Reading a nanobody interface with IscX

The starting design is a nanobody modelled against the FeS assembly protein IscX, gripping it with framework residues as well as its CDR loops. No assay stands behind what follows: the structures and all effects on binding are a model's predictions.

Target: MSLKWVDVQEIAIQLAESHPEVNPLTVSFPKLRGLVMALPEFDDDPARSGEKVLEAIQTLWIEELD

Starting nanobody: EVQLVESGGGLVQAGGSLRLFCAASGFTVSDYIIAWLRQAPGKRREWVALISRSGRTLYADSVKDRFTISRDNAKNTVSLQMNSLKPEDTAIYFCARLLRGGRPLWGQGTQVTVSS

Numbering is sequential along each chain. The binder's Trp47, Leu50 and Leu58 gather around the target's Leu25, while its Arg44 pairs with the target's Glu51 and Glu55. Its CDR1 and CDR2 meet the target's acidic tail, which ends at Asp66. Every swap is in the binder and is judged against the current lead, initially this design.

Problem: What happens when Ile33 in CDR1 changes to Lys?

Solution: The variant ranks far better and becomes the current lead. Ile33 rested against the target's Glu63 and Asp66, whereas lysine hydrogen-bonds to the backbone of Ile62, Glu63 and Leu65. Its amine probably suits the carbonyls exposed where the helix ends, outweighing the binder's lost Arg53 salt bridge to Asp66.

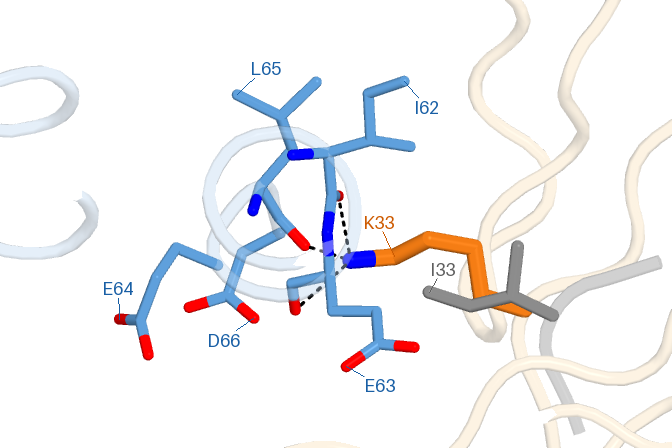
Ile33 to Lys beside target residues Ile62 through Asp66, with the old side chain gray, the new orange and the target blue. Dashes in these pictures mark polar contacts in a single prediction; a bond that most other predictions lack is treated as absent in the text.

Problem: How does Arg56 to Asp (CDR2) fare with Pro104 to His (CDR3)?

Solution: It ranks far worse. The original residues only grazed the target's Asp66 and Thr59, and the variant cannot be placed reliably. Acid near the acidic tail may be unfavorable, but the swaps cannot be separated.

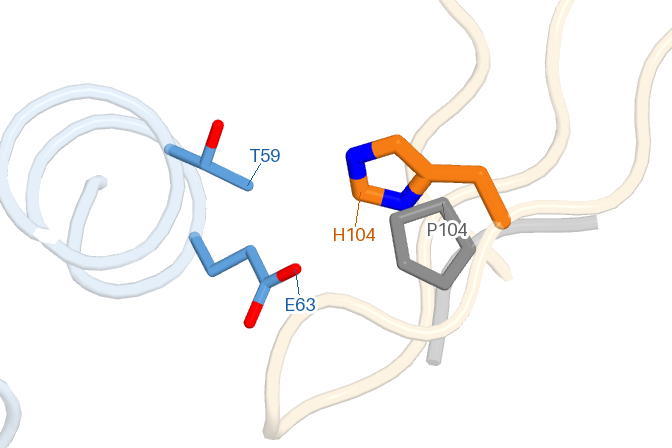
Pro104 to His near the target's Thr59 and Glu63.

Problem: What follows from Leu99 to Lys with Arg100 to Asn, both in CDR3?

Solution: The pair is predicted to be harmless, and the lead stays. Position 99 remains peripheral, while position 100 gives up a salt bridge to the target's Glu64. That bridge seems dispensable, though new contacts between the binder's Ser52 and the target's Asp66 may compensate.

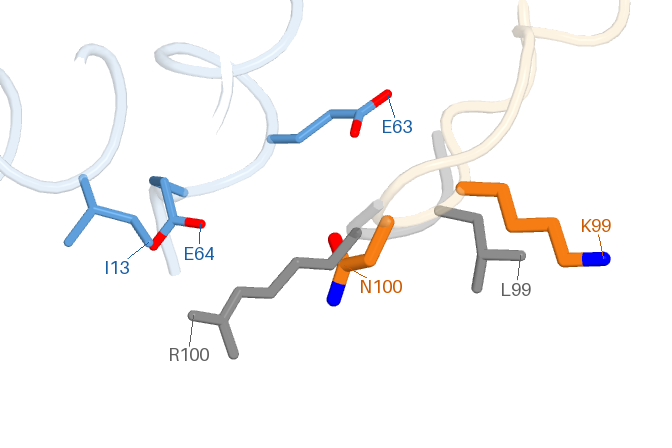
Arg100 to Asn and Leu99 to Lys, with the target's Ile13, Glu63 and Glu64.

Problem: How does Leu58 to His in CDR2 compare?

Solution: It is superior by the score and is carried forward. Leucine lay against the target's Asn23 and Leu25. Histidine touches Leu25 and Leu65 and hydrogen-bonds to the Asp66 backbone. A polar ring plausibly suits this border between greasy side chains and exposed backbone.

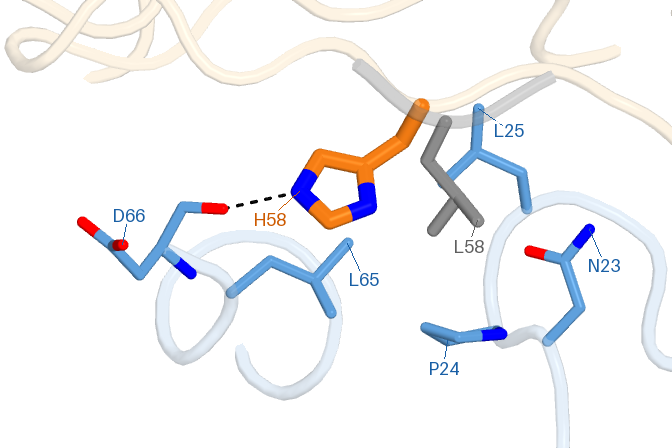
Leu58 to His among the target's Asn23, Pro24, Leu25, Leu65 and Asp66.

Problem: What about His58 to Met together with Pro104 to His?

Solution: This variant ranks far worse. Methionine spreads over the target's Asn23, Pro24, Leu25 and Leu65 but lacks the bond to Asp66. His104 reaches Thr59 and Glu63, where proline had no stable contact. The missing bond may matter, although His104 now appears in two large losses.

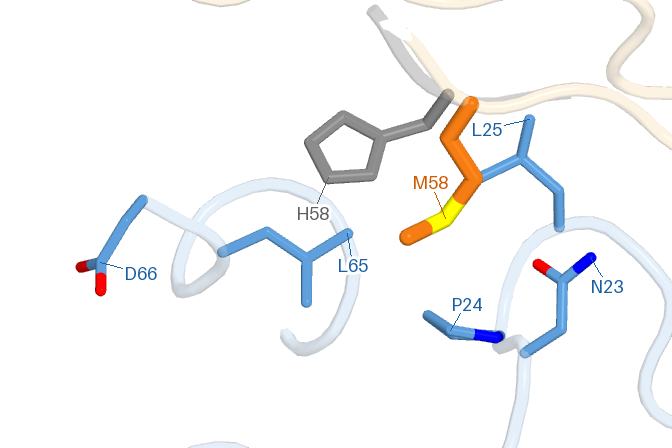
His58 to Met among the target's Asn23, Pro24, Leu25, Leu65 and Asp66.

Problem: Where does Ser52 to Asp with Tyr59 to Glu, both in CDR2, rank?

Solution: It is far inferior by the score. Serine only skirted the target's Asp66; aspartate puts a like charge beside it, and the binder's His58 loses its hydrogen bond. Position 59 keeps its backbone bond to the target's Asn23, so repulsion at 52 is the likelier cause.

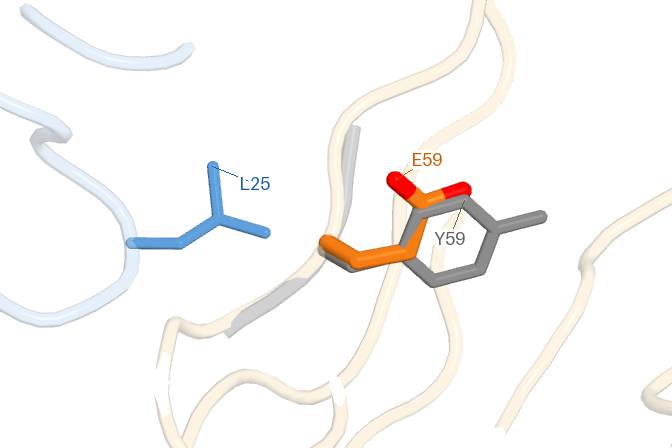
Tyr59 to Glu near the target's Leu25.

Problem: What is the effect of Leu98 to His in CDR3?

Solution: The swap is predicted to be harmful. Histidine keeps leucine's contact with the target's Glu63 and adds a hydrogen bond, while the binder's Arg44 loses some contact with Glu51. These changes do not clearly explain the drop.

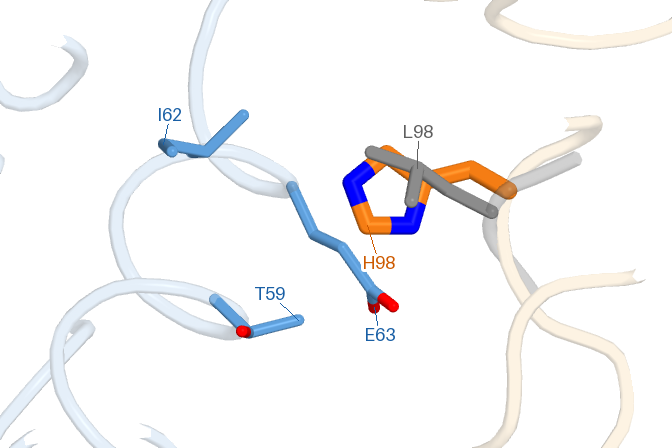
Leu98 to His beside the target's Thr59, Ile62 and Glu63.

Problem: How does Tyr59 to Asp fare alone?

Solution: It ranks about level, leaving the lead unchanged. The bond to the target's Asn23 uses the binder's backbone, so it survives. Tolerance of an acid here further implicates Asp52 in the earlier pair.

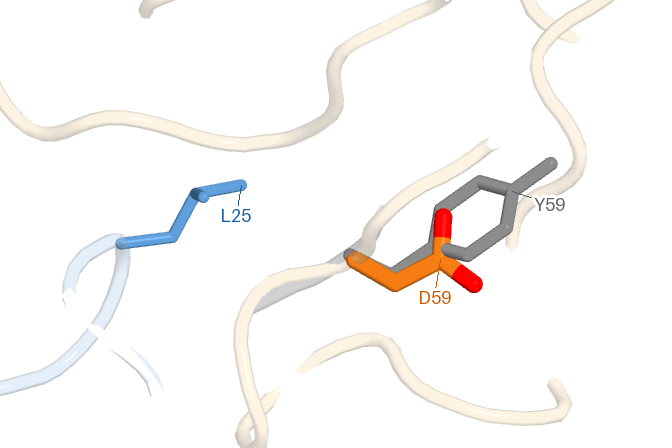
Tyr59 to Asp near the target's Leu25.

Problem: What comes of Lys33 to Trp with Leu99 to Asp?

Solution: The variant ranks far worse. No trustworthy binding arrangement emerges. Tryptophan probably cannot reproduce lysine's bonds to the target's Glu63 and Leu65 backbone, but Asp99 also brings acid near Glu63, so either could contribute.

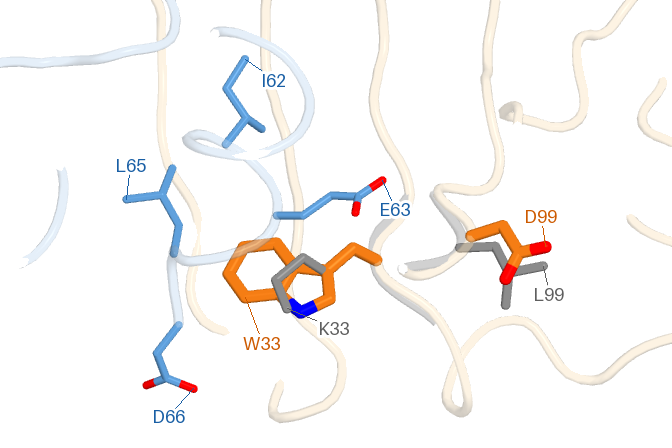
Lys33 to Trp and Leu99 to Asp, overlaid on the earlier pose, with the target's Ile62, Glu63, Leu65 and Asp66.

Problem: How does CDR3 respond to Gly102 to Ala with Pro104 to Leu?

Solution: The pair is predicted to be helpful and becomes the current lead. Glycine made no lasting contact, but alanine nestles against the target's helix at Ala56, Thr59 and Leu60, its backbone bonding to Glu63. Position 104 stays uninvolved. The contacts point to alanine's methyl filling a small nonpolar site, though neither swap is tested alone.

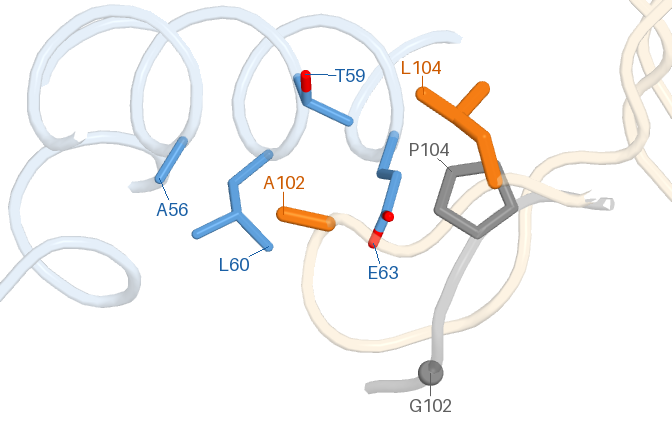
Gly102 to Ala and Pro104 to Leu, with the old binder overlaid on the new pose, by the target's Ala56, Thr59, Leu60 and Glu63.

Problem: What does Ser52 to Val do?

Solution: It is predicted to be harmless, and the lead stays. Both residues lean on the target's Asp66, suggesting that a small uncharged side chain suffices.

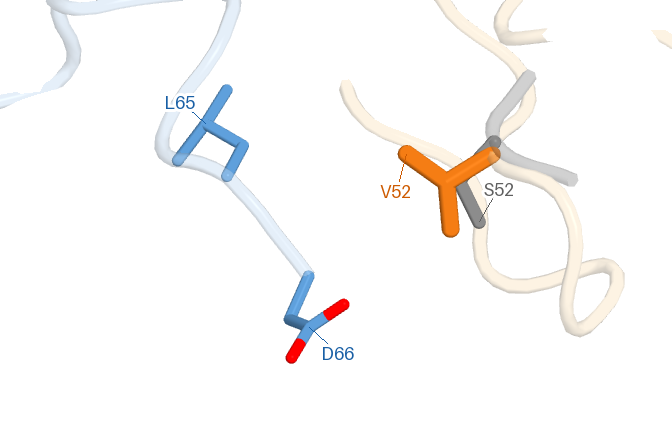
Ser52 to Val beside the target's Leu65 and Asp66.

Problem: How does Gly101 to Ala in CDR3 compare?

Solution: The ranking hardly moves, so glycine remains. Both residues merely brush the target's Leu60 and Glu63, apparently leaving this methyl little to fill.

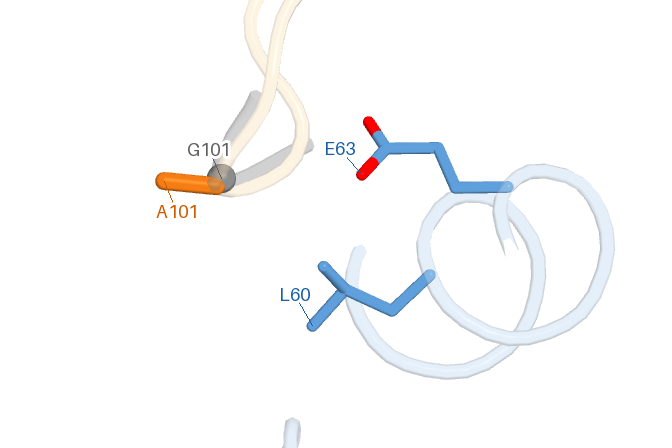
Gly101 to Ala near the target's Leu60 and Glu63.

Problem: What follows from Ser54 to Thr (CDR2) with Leu98 to Arg?

Solution: The variant ties with the lead and is not kept. Position 54 stays marginal. Arginine turns a faint contact with the target's Glu63 into a salt bridge, but the binder's Ala102 loses its bond to that residue, perhaps cancelling any gain.

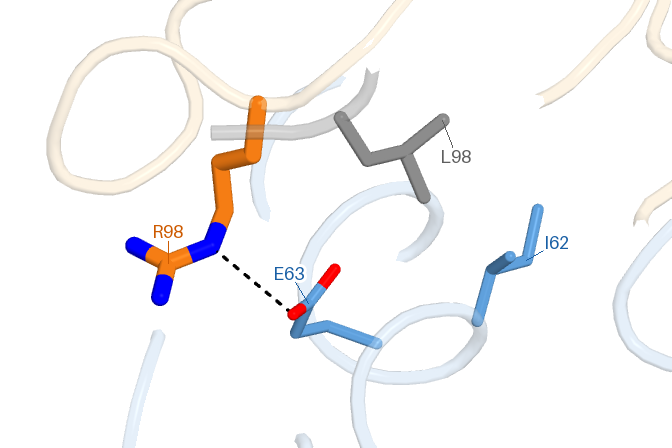
Leu98 to Arg beside the target's Ile62 and Glu63.

Problem: What about Arg100 to Ser with Gly101 to Leu?

Solution: The score is essentially unchanged, as is the lead. Both positions still only skim the target around Glu63, with leucine also grazing Gln9, which probably explains their tolerance.

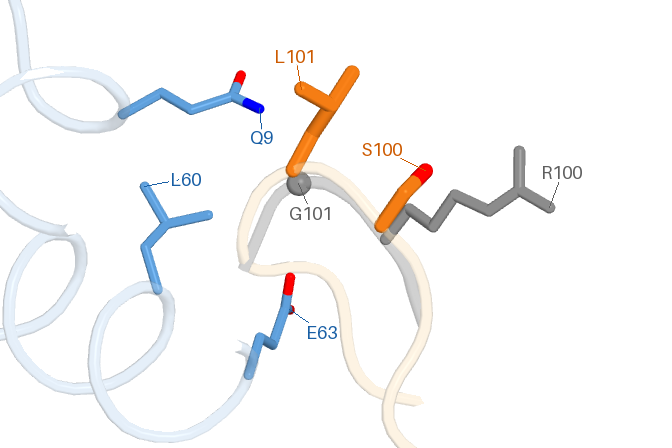
Gly101 to Leu and Arg100 to Ser, with the target's Gln9, Leu60 and Glu63.

Problem: How does Ser52 to Glu fare with Arg56 to Leu?

Solution: The pair ranks worse. Glutamate bonds to the target's Asp66 backbone but brings like charges together. Leucine drops arginine's contact with Asp66, and the binder's His58 loses its bond. Both swaps make CDR2 more negative, plausibly a poor match for this tail.

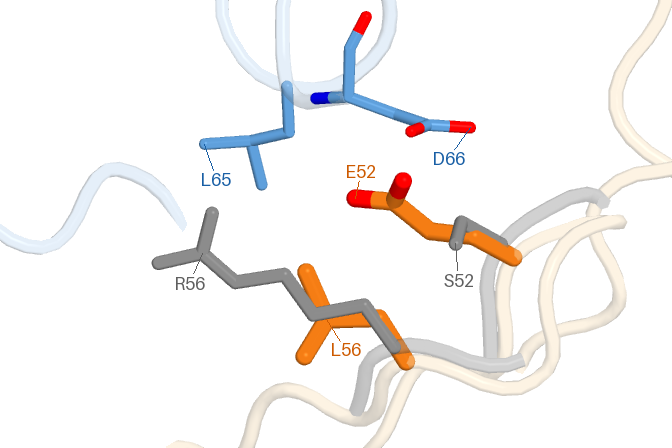
Ser52 to Glu and Arg56 to Leu near the target's Leu65 and Asp66.

Problem: What is the effect of His58 to Asp?

Solution: It is inferior by the score. Aspartate still touches the target's Leu25 and Leu65 but loses the Asp66 backbone bond. Leucine and methionine lacked it too, supporting the inference that this bond is histidine's advantage.

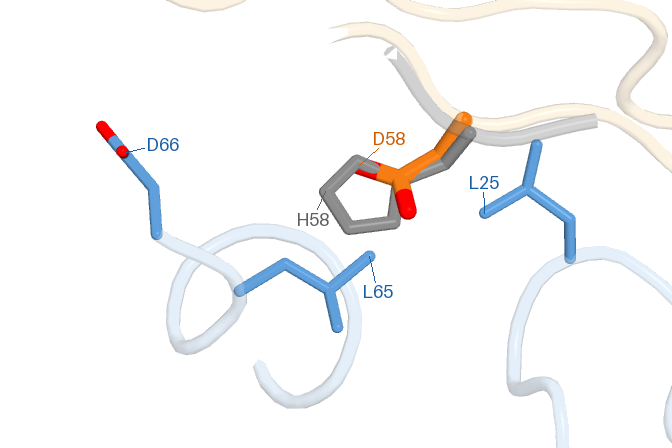
His58 to Asp among the target's Leu25, Leu65 and Asp66.

Problem: How does Ser54 to Arg compare?

Solution: The swap is predicted to be harmless and is not adopted. Like serine, arginine hardly reaches the target's Asp66, so its positive charge seems to go unused.

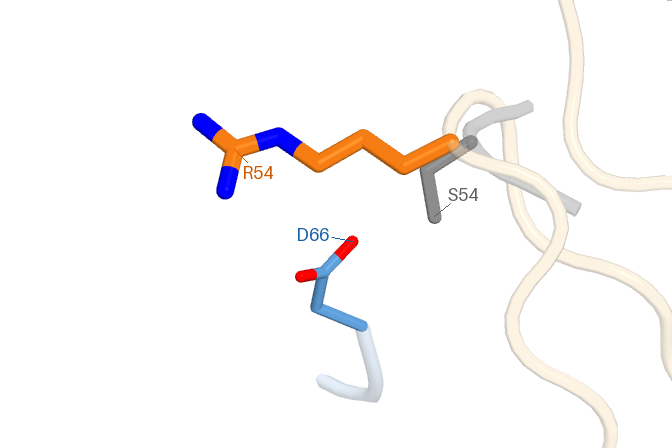
Ser54 to Arg near the target's Asp66.

The best design overall carries Lys33, His58, Ala102 and Leu104. It ranks far better than the start, and its interface is predicted with confidence.

Final nanobody: EVQLVESGGGLVQAGGSLRLFCAASGFTVSDYKIAWLRQAPGKRREWVALISRSGRTHYADSVKDRFTISRDNAKNTVSLQMNSLKPEDTAIYFCARLLRGARLLWGQGTQVTVSS

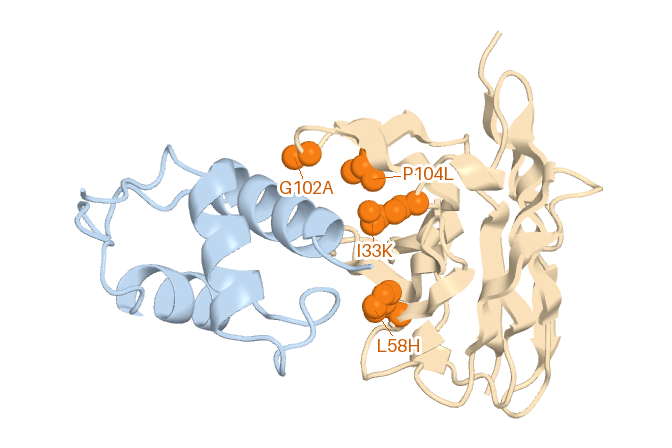
The final complex, with the target pale blue, the binder pale orange and the changed side chains as orange spheres.

Against IscX, the predictions favor side chains that bond to the tail's backbone: lysine at binder position 33 for Glu63 and Leu65, and histidine at 58 for Asp66. They also appear to favor a small nonpolar residue at 102, against the target's helix. Around these, the binder's Trp47 and Leu50 supply hydrophobic contact, Arg44 meets the target's Phe29, and Asp61 and the backbone of residue 59 hold the loop around the target's Asn23.

Binder positions 54, 59, 100 and 101 tolerate the changes tried, and 52 accepts small uncharged residues. The predictions disfavor acid at 58 and histidine at 98. Paired swaps also caution against acid at 52 or 56, tryptophan at 33 and histidine at 104.